# Fitting a nanobody to a BrnT toxin

How does a binder grip a surface where oily side chains sit among acidic ones? Covering the oily groups is generally rewarding, but a carboxylate that loses its water needs a polar partner in return. That is the problem at this site on a bacterial BrnT family toxin.

The target sequence: MFEWDENKNQQNLKKHKISFEEAVEIFDGIVFTAIDERYNYGETREISIGAIQGVVIITVVHTERNGNIRIISARKATPKERRQYYDYLARTT

The starting nanobody: QLQLVESGGGLVQAGGSMRLSCAASRNIRFITVGWHRQAPGKQRELVAKILLSRIDYADSVKGRFTISRDNTKNTVYLQMNSLKVEDTAVYYCAARGPTREYYYWGQGTQVTVSS

The two are predicted to dock like this:
């Protein structure tokens, strides 16, 4: 279901204070997802914005591999991303 | 809160086809959605489930039923072909999140297969 590079998980935890184990919780709720077109990654990457612990809005970069969601990075959402997420919630509730 | 509404059930002749729809109130792309059925006097059983590109079927329906998803409409479909009288049941749509055991259930739609 979910997969990741464990070294990247540890780096992400140190840098952003969010583990990938925590980050995947957003997928249990409402997520706003868009294609990540900032670079040519050689694969399709997506950015998902969602909540962990019900209140903390985070942004997760991921890709699909063989039916699994591969987590690439996770961080707290910016003010702009939080606004995008709440606008999305308003349209879908 | 995730709401699921089933539709498409009804009466159909044996050997016929029917397509069920499960409309979700929110995006379901990363959520496991499944069809379950309950025949009179029997326990509810899984028929098919879908998550991303992973699809699983009960042995009793393999080759006859196809589950699919349209993420733009937040809808999951069950195409039922070569229907048999034993497929008669109430069909329920159910969903769970990828990391938790929560289940959200629809109200069900009746499928009746006559000989």
């Amino acid at each position: 279901m979910f997969e990741w590079d464990e070294n990247k998980n540890q780096q992400n935890l140190k840098k952003h204070k969010i583990s990938f184990e925590e980050a995947v919780e957003i997928f249990d709720g409402i997520v706003f997802t868009a294609i990540d077109e900032r670079y040519n990654y050689g694969e399709t990457r997506e950015i998902s914005i969602g909540a962990i612990q019900g209140v903390v809005i985070i942004t997760v970069v991921h890709t699909e591999r063989n039916g699994n969601i591969r987590i690439i990075s996770a961080r707290k959402a910016t003010p702009k991303e939080r606004r995008q997420y709440y606008d999305y919630l308003a349209r879908t509730t | 809160q995730l709401q699921l509404v089933e539709s498409g059930g009804g009466l159909v002749q044996a050997g016929g086809s029917m397509r069920l729809s499960c409309a979700a109130s929110r995006n379901i792309r990363f959520i496991t959605v499944g069809w379950h059925r309950q025949a009179p006097g029997k326990q509810r059983e899984l028929v098919a489930k879908i998550l991303l590109s992973r699809i699983d079927y009960a042995d009793s329906v393999k080759g006859r039923f196809t589950i699919s998803r349209d993420n733009t409409k937040n809808t999951v479909y069950l195409q039922m072909n070569s229907l048999k009288v034993e497929d008669t049941a109430v069909y329920y749509c159910a969903a769970r999140g990828p990391t938790r055991e929560y289940y959200y259930w629809g109200q069900g739609t009746q499928v009746t297969v006559s000989s």

Residues are numbered sequentially along each chain, not by an antibody scheme, and CDR1, CDR2 and CDR3 are the nanobody's binding loops. Every structure and binding effect here comes from computation, not experiment. Each design is compared with the parent sequence, meaning the best so far, and only favorable edits carry forward.

## Design 1: P98L

In CDR3, the binder's Pro98 rests against target Phe2, Phe27 and Asp28. What does leucine do here?

Prediction: The edit is computed to be unfavorable. No reliable bound structure emerges, but proline's rigid ring may help shape the loop.

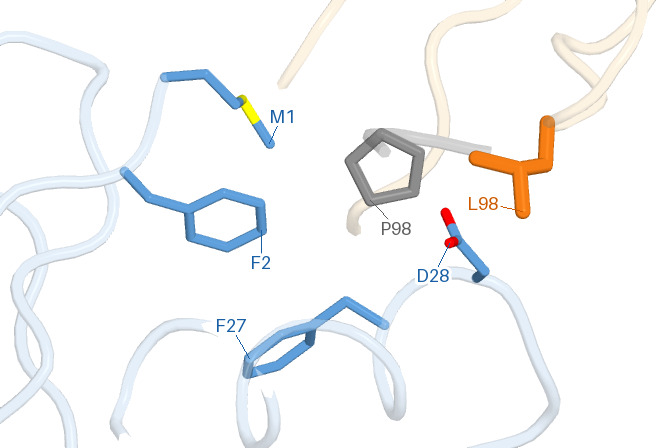
P98L laid onto the parent's pose, with the old side chain gray, the new one orange and target Phe2, Phe27 and Asp28 blue. Each close-up shows one of several predicted models, with close polar atoms joined by dashes; the text counts only contacts that most of the models share.

## Design 2: F30Y

Phe30 in CDR1 nestles among target Phe27, Val31, Thr33, His62 and Ile69. What if its ring gains a hydroxyl?

Prediction: Tyrosine is computed to be unfavorable. Its placement is uncertain, though burying a polar group in this largely oily patch could be costly.

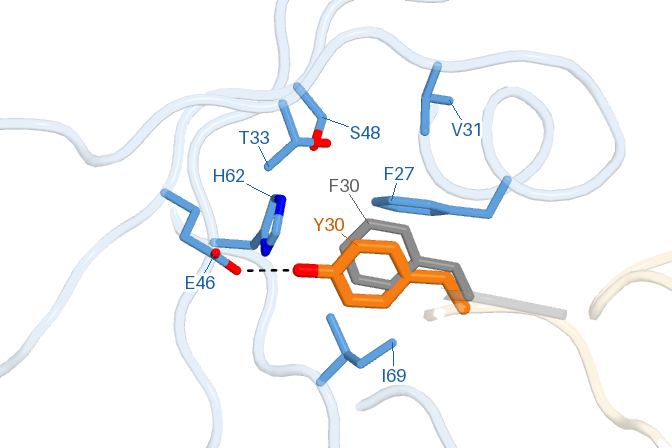
F30Y among target Phe27, Val31, His62 and Ile69.

## Design 3: R100E

Arg100 in CDR3 only grazes target Asp28. Does reversing its charge matter?

Prediction: The reversal is computed to be unfavorable, and the complex cannot be modelled with confidence. Repulsion from Asp28 is a plausible cause.

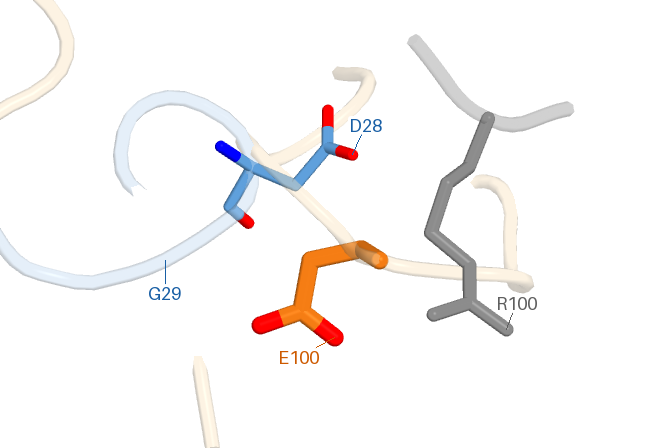
R100E laid onto the parent's pose, near target Asp28 and Gly29.

## Design 4: L51F

Leu51 in CDR2 touches target Met1. How does an aromatic ring compare?

Prediction: Phenylalanine is computed to be favorable and joins the parent sequence. It keeps Met1 and also reaches target Ile69, probably covering more nonpolar surface.

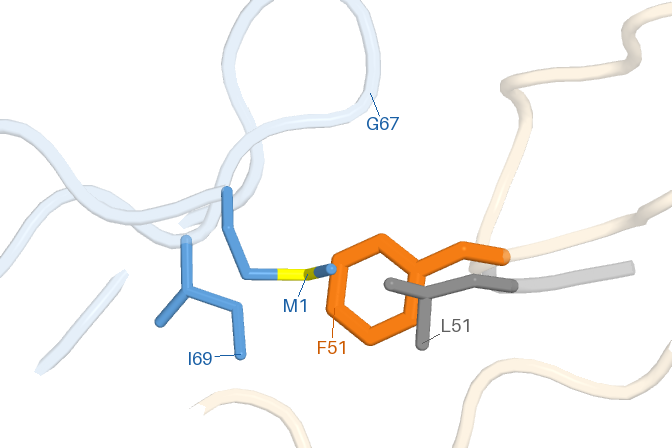
L51F beside target Met1 and Ile69.

## Design 5: I31F

Ile31 in CDR1 makes no consistent contact with the target. What happens with phenylalanine?

Prediction: This edit is computed to be strongly favorable and is kept. The ring lies against target Asp28, binder Arg100 gains a salt bridge to that same aspartate, and binder Arg54 gains a hydrogen bond to the backbone of target Asn66. The ring may help seat all three loops.

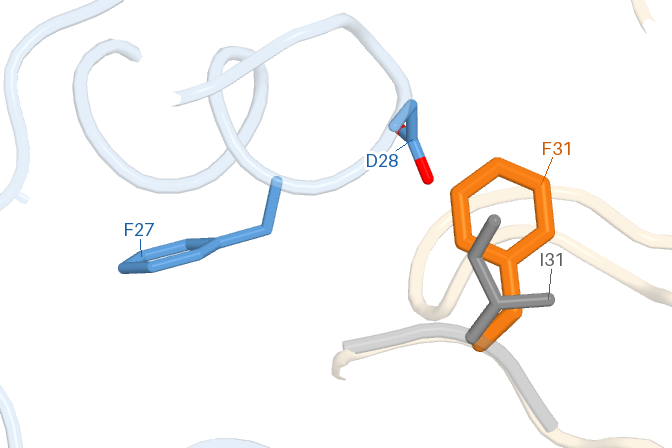
I31F beside target Phe27 and Asp28.

## Design 6: G97Y

Gly97 in CDR3 brushes target Asp28. How does tyrosine fare in its place?

Prediction: It is computed to be strongly unfavorable, with no dependable binding geometry. The loop may need glycine's small size or unusual backbone angles.

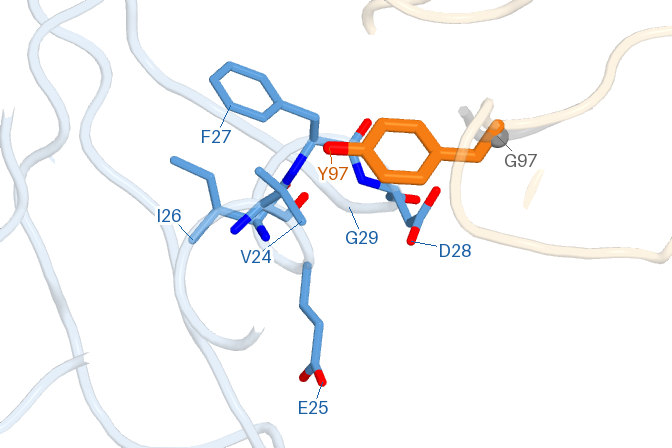
G97Y laid onto the parent's pose, near target Val24 through Gly29.

## Design 7: R54F

Arg54 in CDR2 touches target Gly67 and hydrogen-bonds to Asn68 and the Asn66 backbone. Can phenylalanine take over?

Prediction: The swap is computed to be strongly unfavorable. The bound arrangement is unresolved, but a phenyl ring cannot supply arginine's hydrogen bonds, which likely matters beside this polar turn.

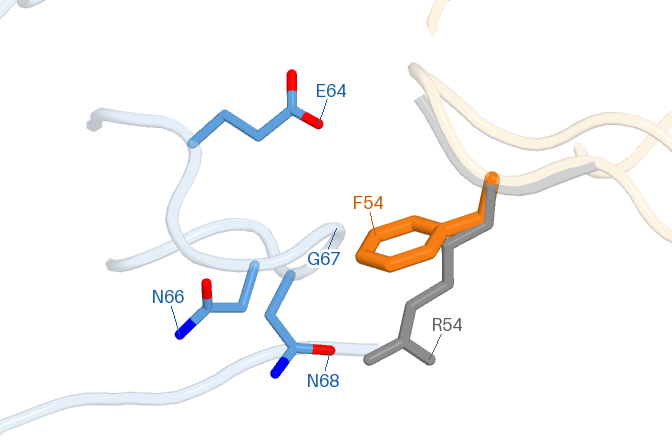
R54F laid onto the parent's pose, near target Asn66, Gly67 and Asn68.

## Design 8: T32E

Thr32 in CDR1 has no regular partner on the target. What does glutamate bring?

Prediction: Glutamate is computed to be favorable and enters the parent sequence. It contacts target Met1, while binder Arg26 loses a hydrogen bond to the backbone of target Gly29. The longer reach may outweigh that loss.

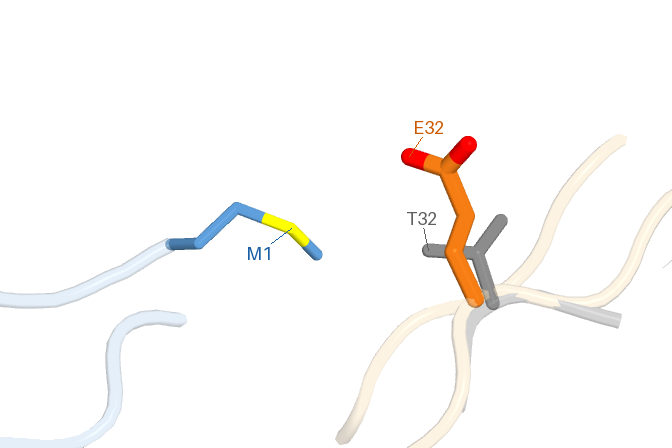
T32E beside target Met1.

## Design 9: T99L

Thr99 in CDR3 touches target Phe2, Val24 and Asp28, hydrogen-bonding to Asp28 through both backbone and side chain. What about leucine?

Prediction: The change is computed to be strongly unfavorable. Leucine adds contact with target Glu25 but drops the side-chain bond, and binder Arg54 loses its bond to target Asn68. Extra packing seems a poor trade for the hydroxyl.

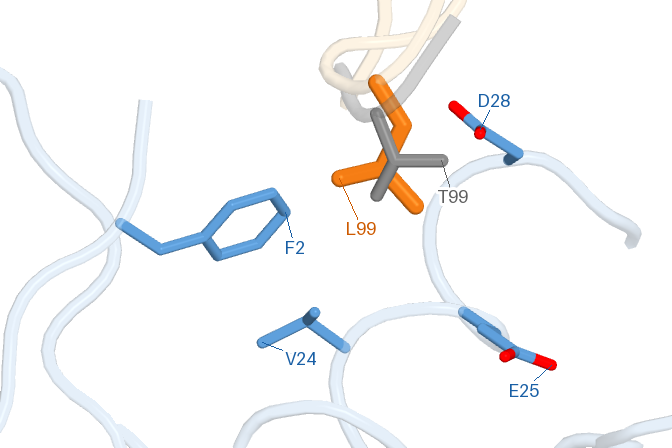
T99L among target Phe2, Val24, Glu25 and Asp28.

## Design 10: G97R

The binder's Gly97 sits at the edge of target Asp28. What if it becomes a positively charged arginine?

Prediction: Arginine is computed to be strongly unfavorable. It touches Asp28 and hydrogen-bonds to its backbone, but binder Arg100 loses its packing there and Arg54 its bond to target Asn68. As with tyrosine, bulk probably disturbs the loop.

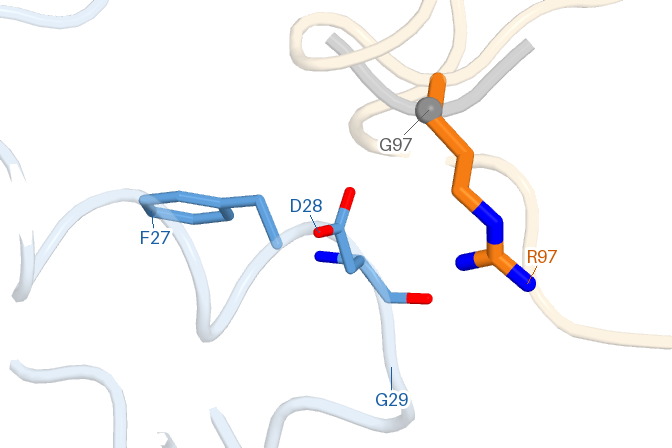
G97R beside target Phe27, Asp28 and Gly29.

## Design 11: P98W

The binder's Pro98 now meets target Met1, Phe2, Phe27 and Asp28. How does tryptophan compare?

Prediction: This design is computed to be strongly unfavorable. Tryptophan touches target Phe2 and Val24 and makes a backbone hydrogen bond to Asp28, but gives up Met1 and Phe27. Binder Thr99 loses Phe2 and Val24, apparently displaced by its neighbor.

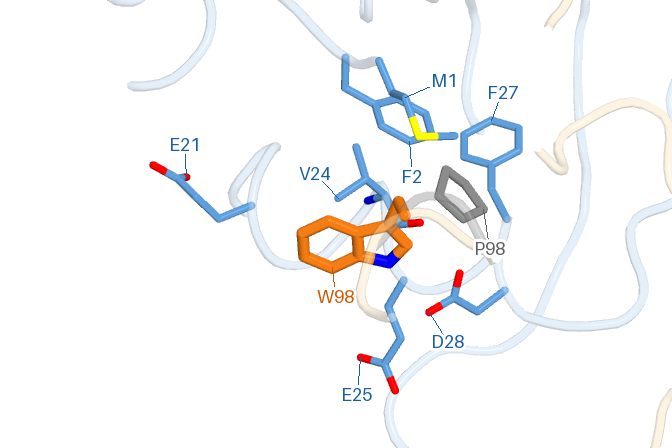
P98W among target Phe2, Val24, Phe27 and Asp28.

## Design 12: T99W

The binder's Thr99 lies against target Phe2 and Val24 while bonding to Asp28. Does a large ring suit this spot?

Prediction: Tryptophan is computed to be unfavorable. It gains target Glu25 but loses Phe2 and the side-chain bond to Asp28, suggesting a poorer fit than compact threonine.

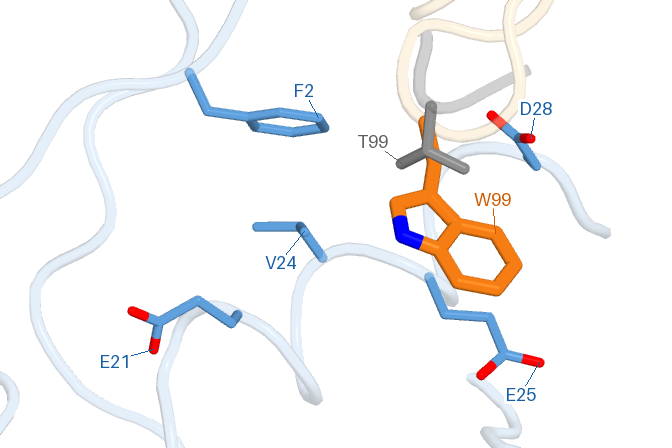
T99W among target Phe2, Val24, Glu25 and Asp28.

## Design 13: S53E

Ser53 in CDR2 hydrogen-bonds to target Glu64 through its backbone and hydroxyl. What follows from glutamate here?

Prediction: The edit is computed to be strongly unfavorable. Despite a new bond to the backbone of target Gly67, both Glu64 bonds vanish, and the neighboring carboxylates likely repel.

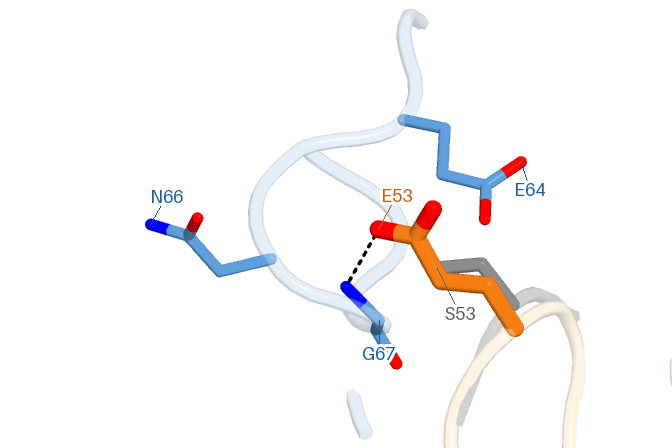
S53E beside target Glu64, Asn66 and Gly67.

## Design 14: S53T

Can threonine stand in for the binder's Ser53 opposite target Glu64?

Prediction: The exchange is computed to be roughly neutral, so serine stays. Both hydrogen bonds persist, suggesting that the hydroxyl matters and an extra methyl is tolerated.

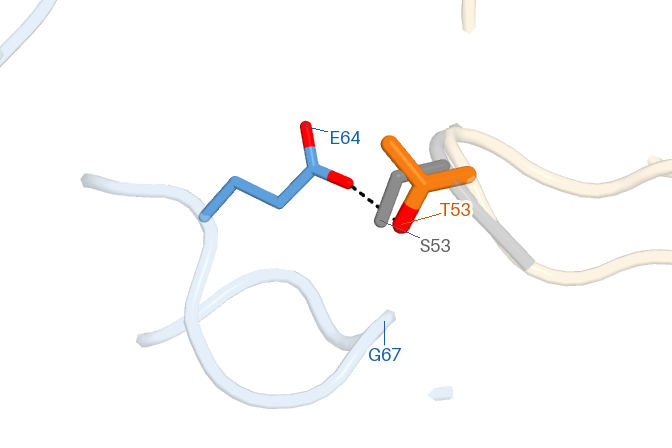
S53T beside target Glu64 and Gly67.

## Design 15: F51S

The binder's Phe51 spans target Met1 and Ile69. How does a small polar residue do?

Prediction: Serine is computed to be unfavorable. It loses both contacts and only skims target Gly67. Together with L51F, this suggests the position rewards nonpolar reach.

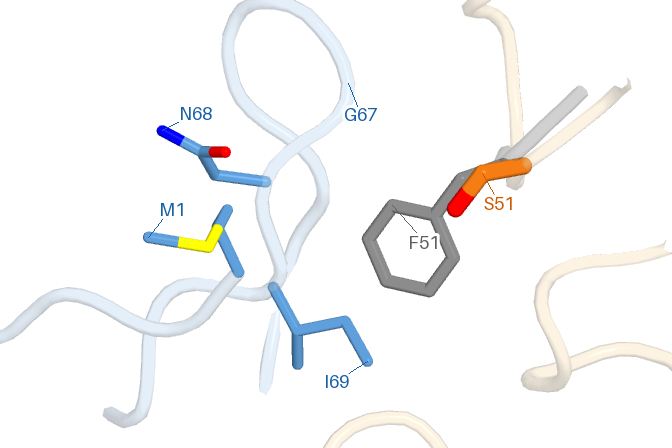
F51S near target Met1, Gly67 and Ile69.

## Design 16: F30M

The binder's Phe30 now contacts target Phe27, Val31, His62 and Ile69. Can flexible methionine fill the same space?

Prediction: Methionine is computed to be strongly unfavorable. It retains only Phe27 and Ile69. Given the tyrosine result, the patch appears to prefer a broad ring with no polar tip.

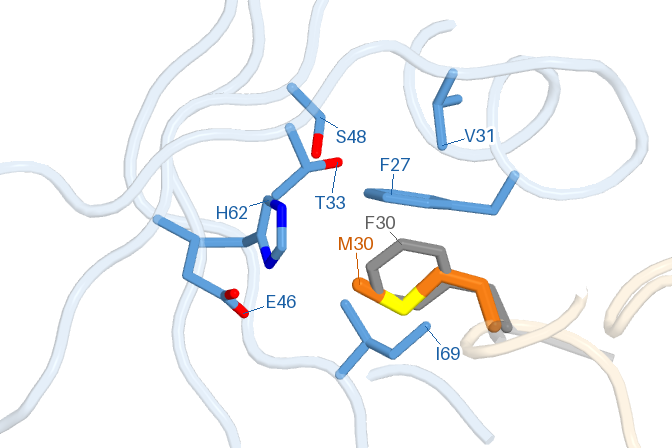
F30M among target Phe27, Val31, His62 and Ile69.

## Design 17: T99H

The binder's Thr99 offers its hydroxyl to target Asp28. What about histidine, another hydrogen-bond donor?

Prediction: It is computed to be unfavorable. Histidine keeps the same packing partners and both hydrogen bonds, so the contacts do not explain the result.

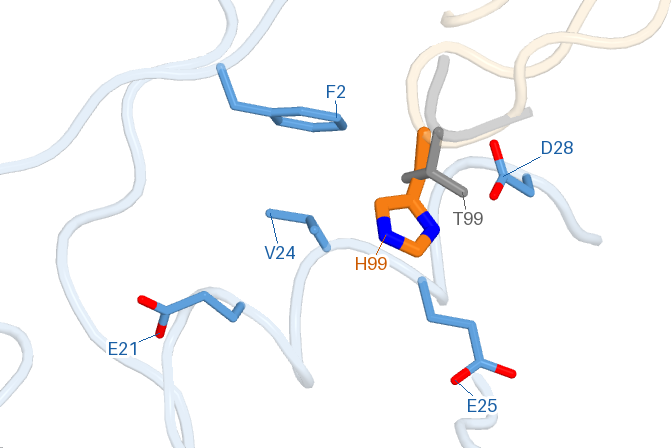
T99H among target Phe2, Val24 and Asp28.

## Design 18: R29H

Arg29 in CDR1 forms a salt bridge with target Glu46. How does histidine serve?

Prediction: The replacement is computed to be unfavorable. Histidine holds no lasting target contact, probably because it is shorter and mostly uncharged.

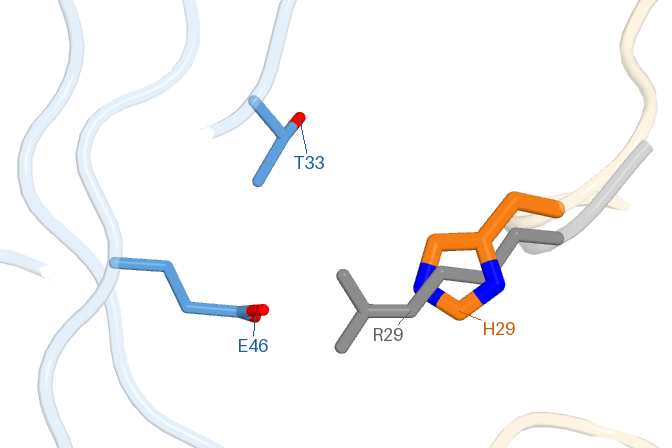
R29H near target Thr33 and Glu46.

## Design 19: R96I

Arg96 in CDR3 makes only glancing contact with target Met1. What changes with isoleucine?

Prediction: Isoleucine is computed to be unfavorable. It finds no steady partner, binder Pro98 trades target Met1 for Ile69, and binder Arg100 loses its salt bridge to target Asp28. Arg96 may support the loop indirectly.

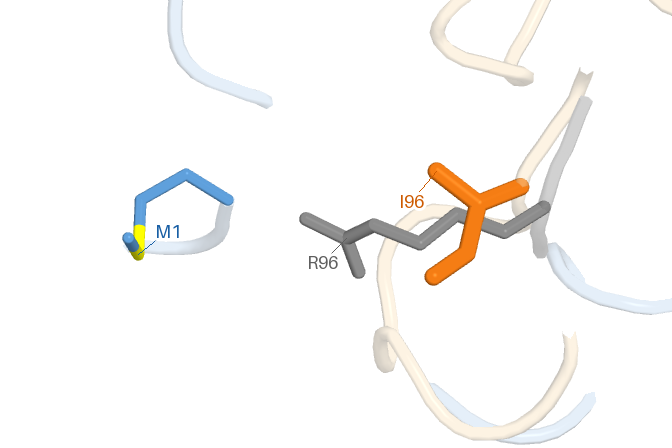
R96I near target Met1.

## What this target wants

The best design is L51F+I31F+T32E, computed to be strongly favorable relative to the start, with a confidently predicted interface.

Its sequence: QLQLVESGGGLVQAGGSMRLSCAASRNIRFFEVGWHRQAPGKQRELVAKIFLSRIDYADSVKGRFTISRDNTKNTVYLQMNSLKVEDTAVYYCAARGPTREYYYWGQGTQVTVSS

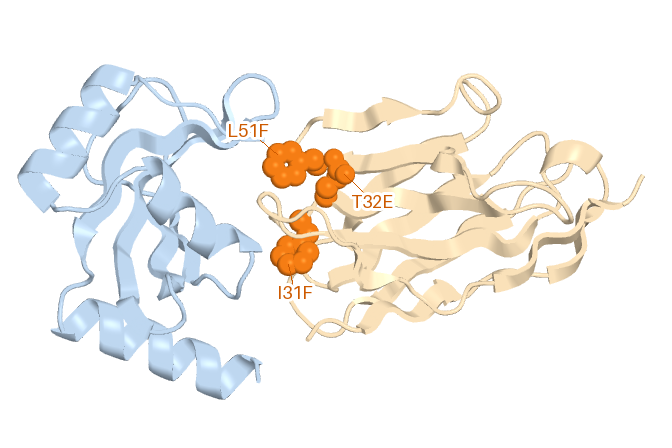
The final complex, with the target pale blue, the binder pale orange and the side chains changed by L51F+I31F+T32E as orange spheres.

The predictions favor phenylalanine at three binder positions: Phe30 against target Phe27, Val31, His62 and Ile69, Phe51 across Met1 and Ile69, and Phe31 on Asp28. The binder's Glu32, Leu52 and Pro98 extend the packing.

They also favor polar partners for the target's acids: Arg29 for Glu46, serine or threonine at position 53 for Glu64, and Thr99 with Arg100 for Asp28. The binder's Arg54 supplies hydrogen bonds to the turn around target Gly67 and Asn68.

The modelled liabilities are acidic side chains facing target Asp28 or Glu64, added bulk at binder positions 97 to 99, and tyrosine or methionine at position 30. Even binder residues with little direct contact, such as Arg96 and Gly97, are predicted to be worth keeping.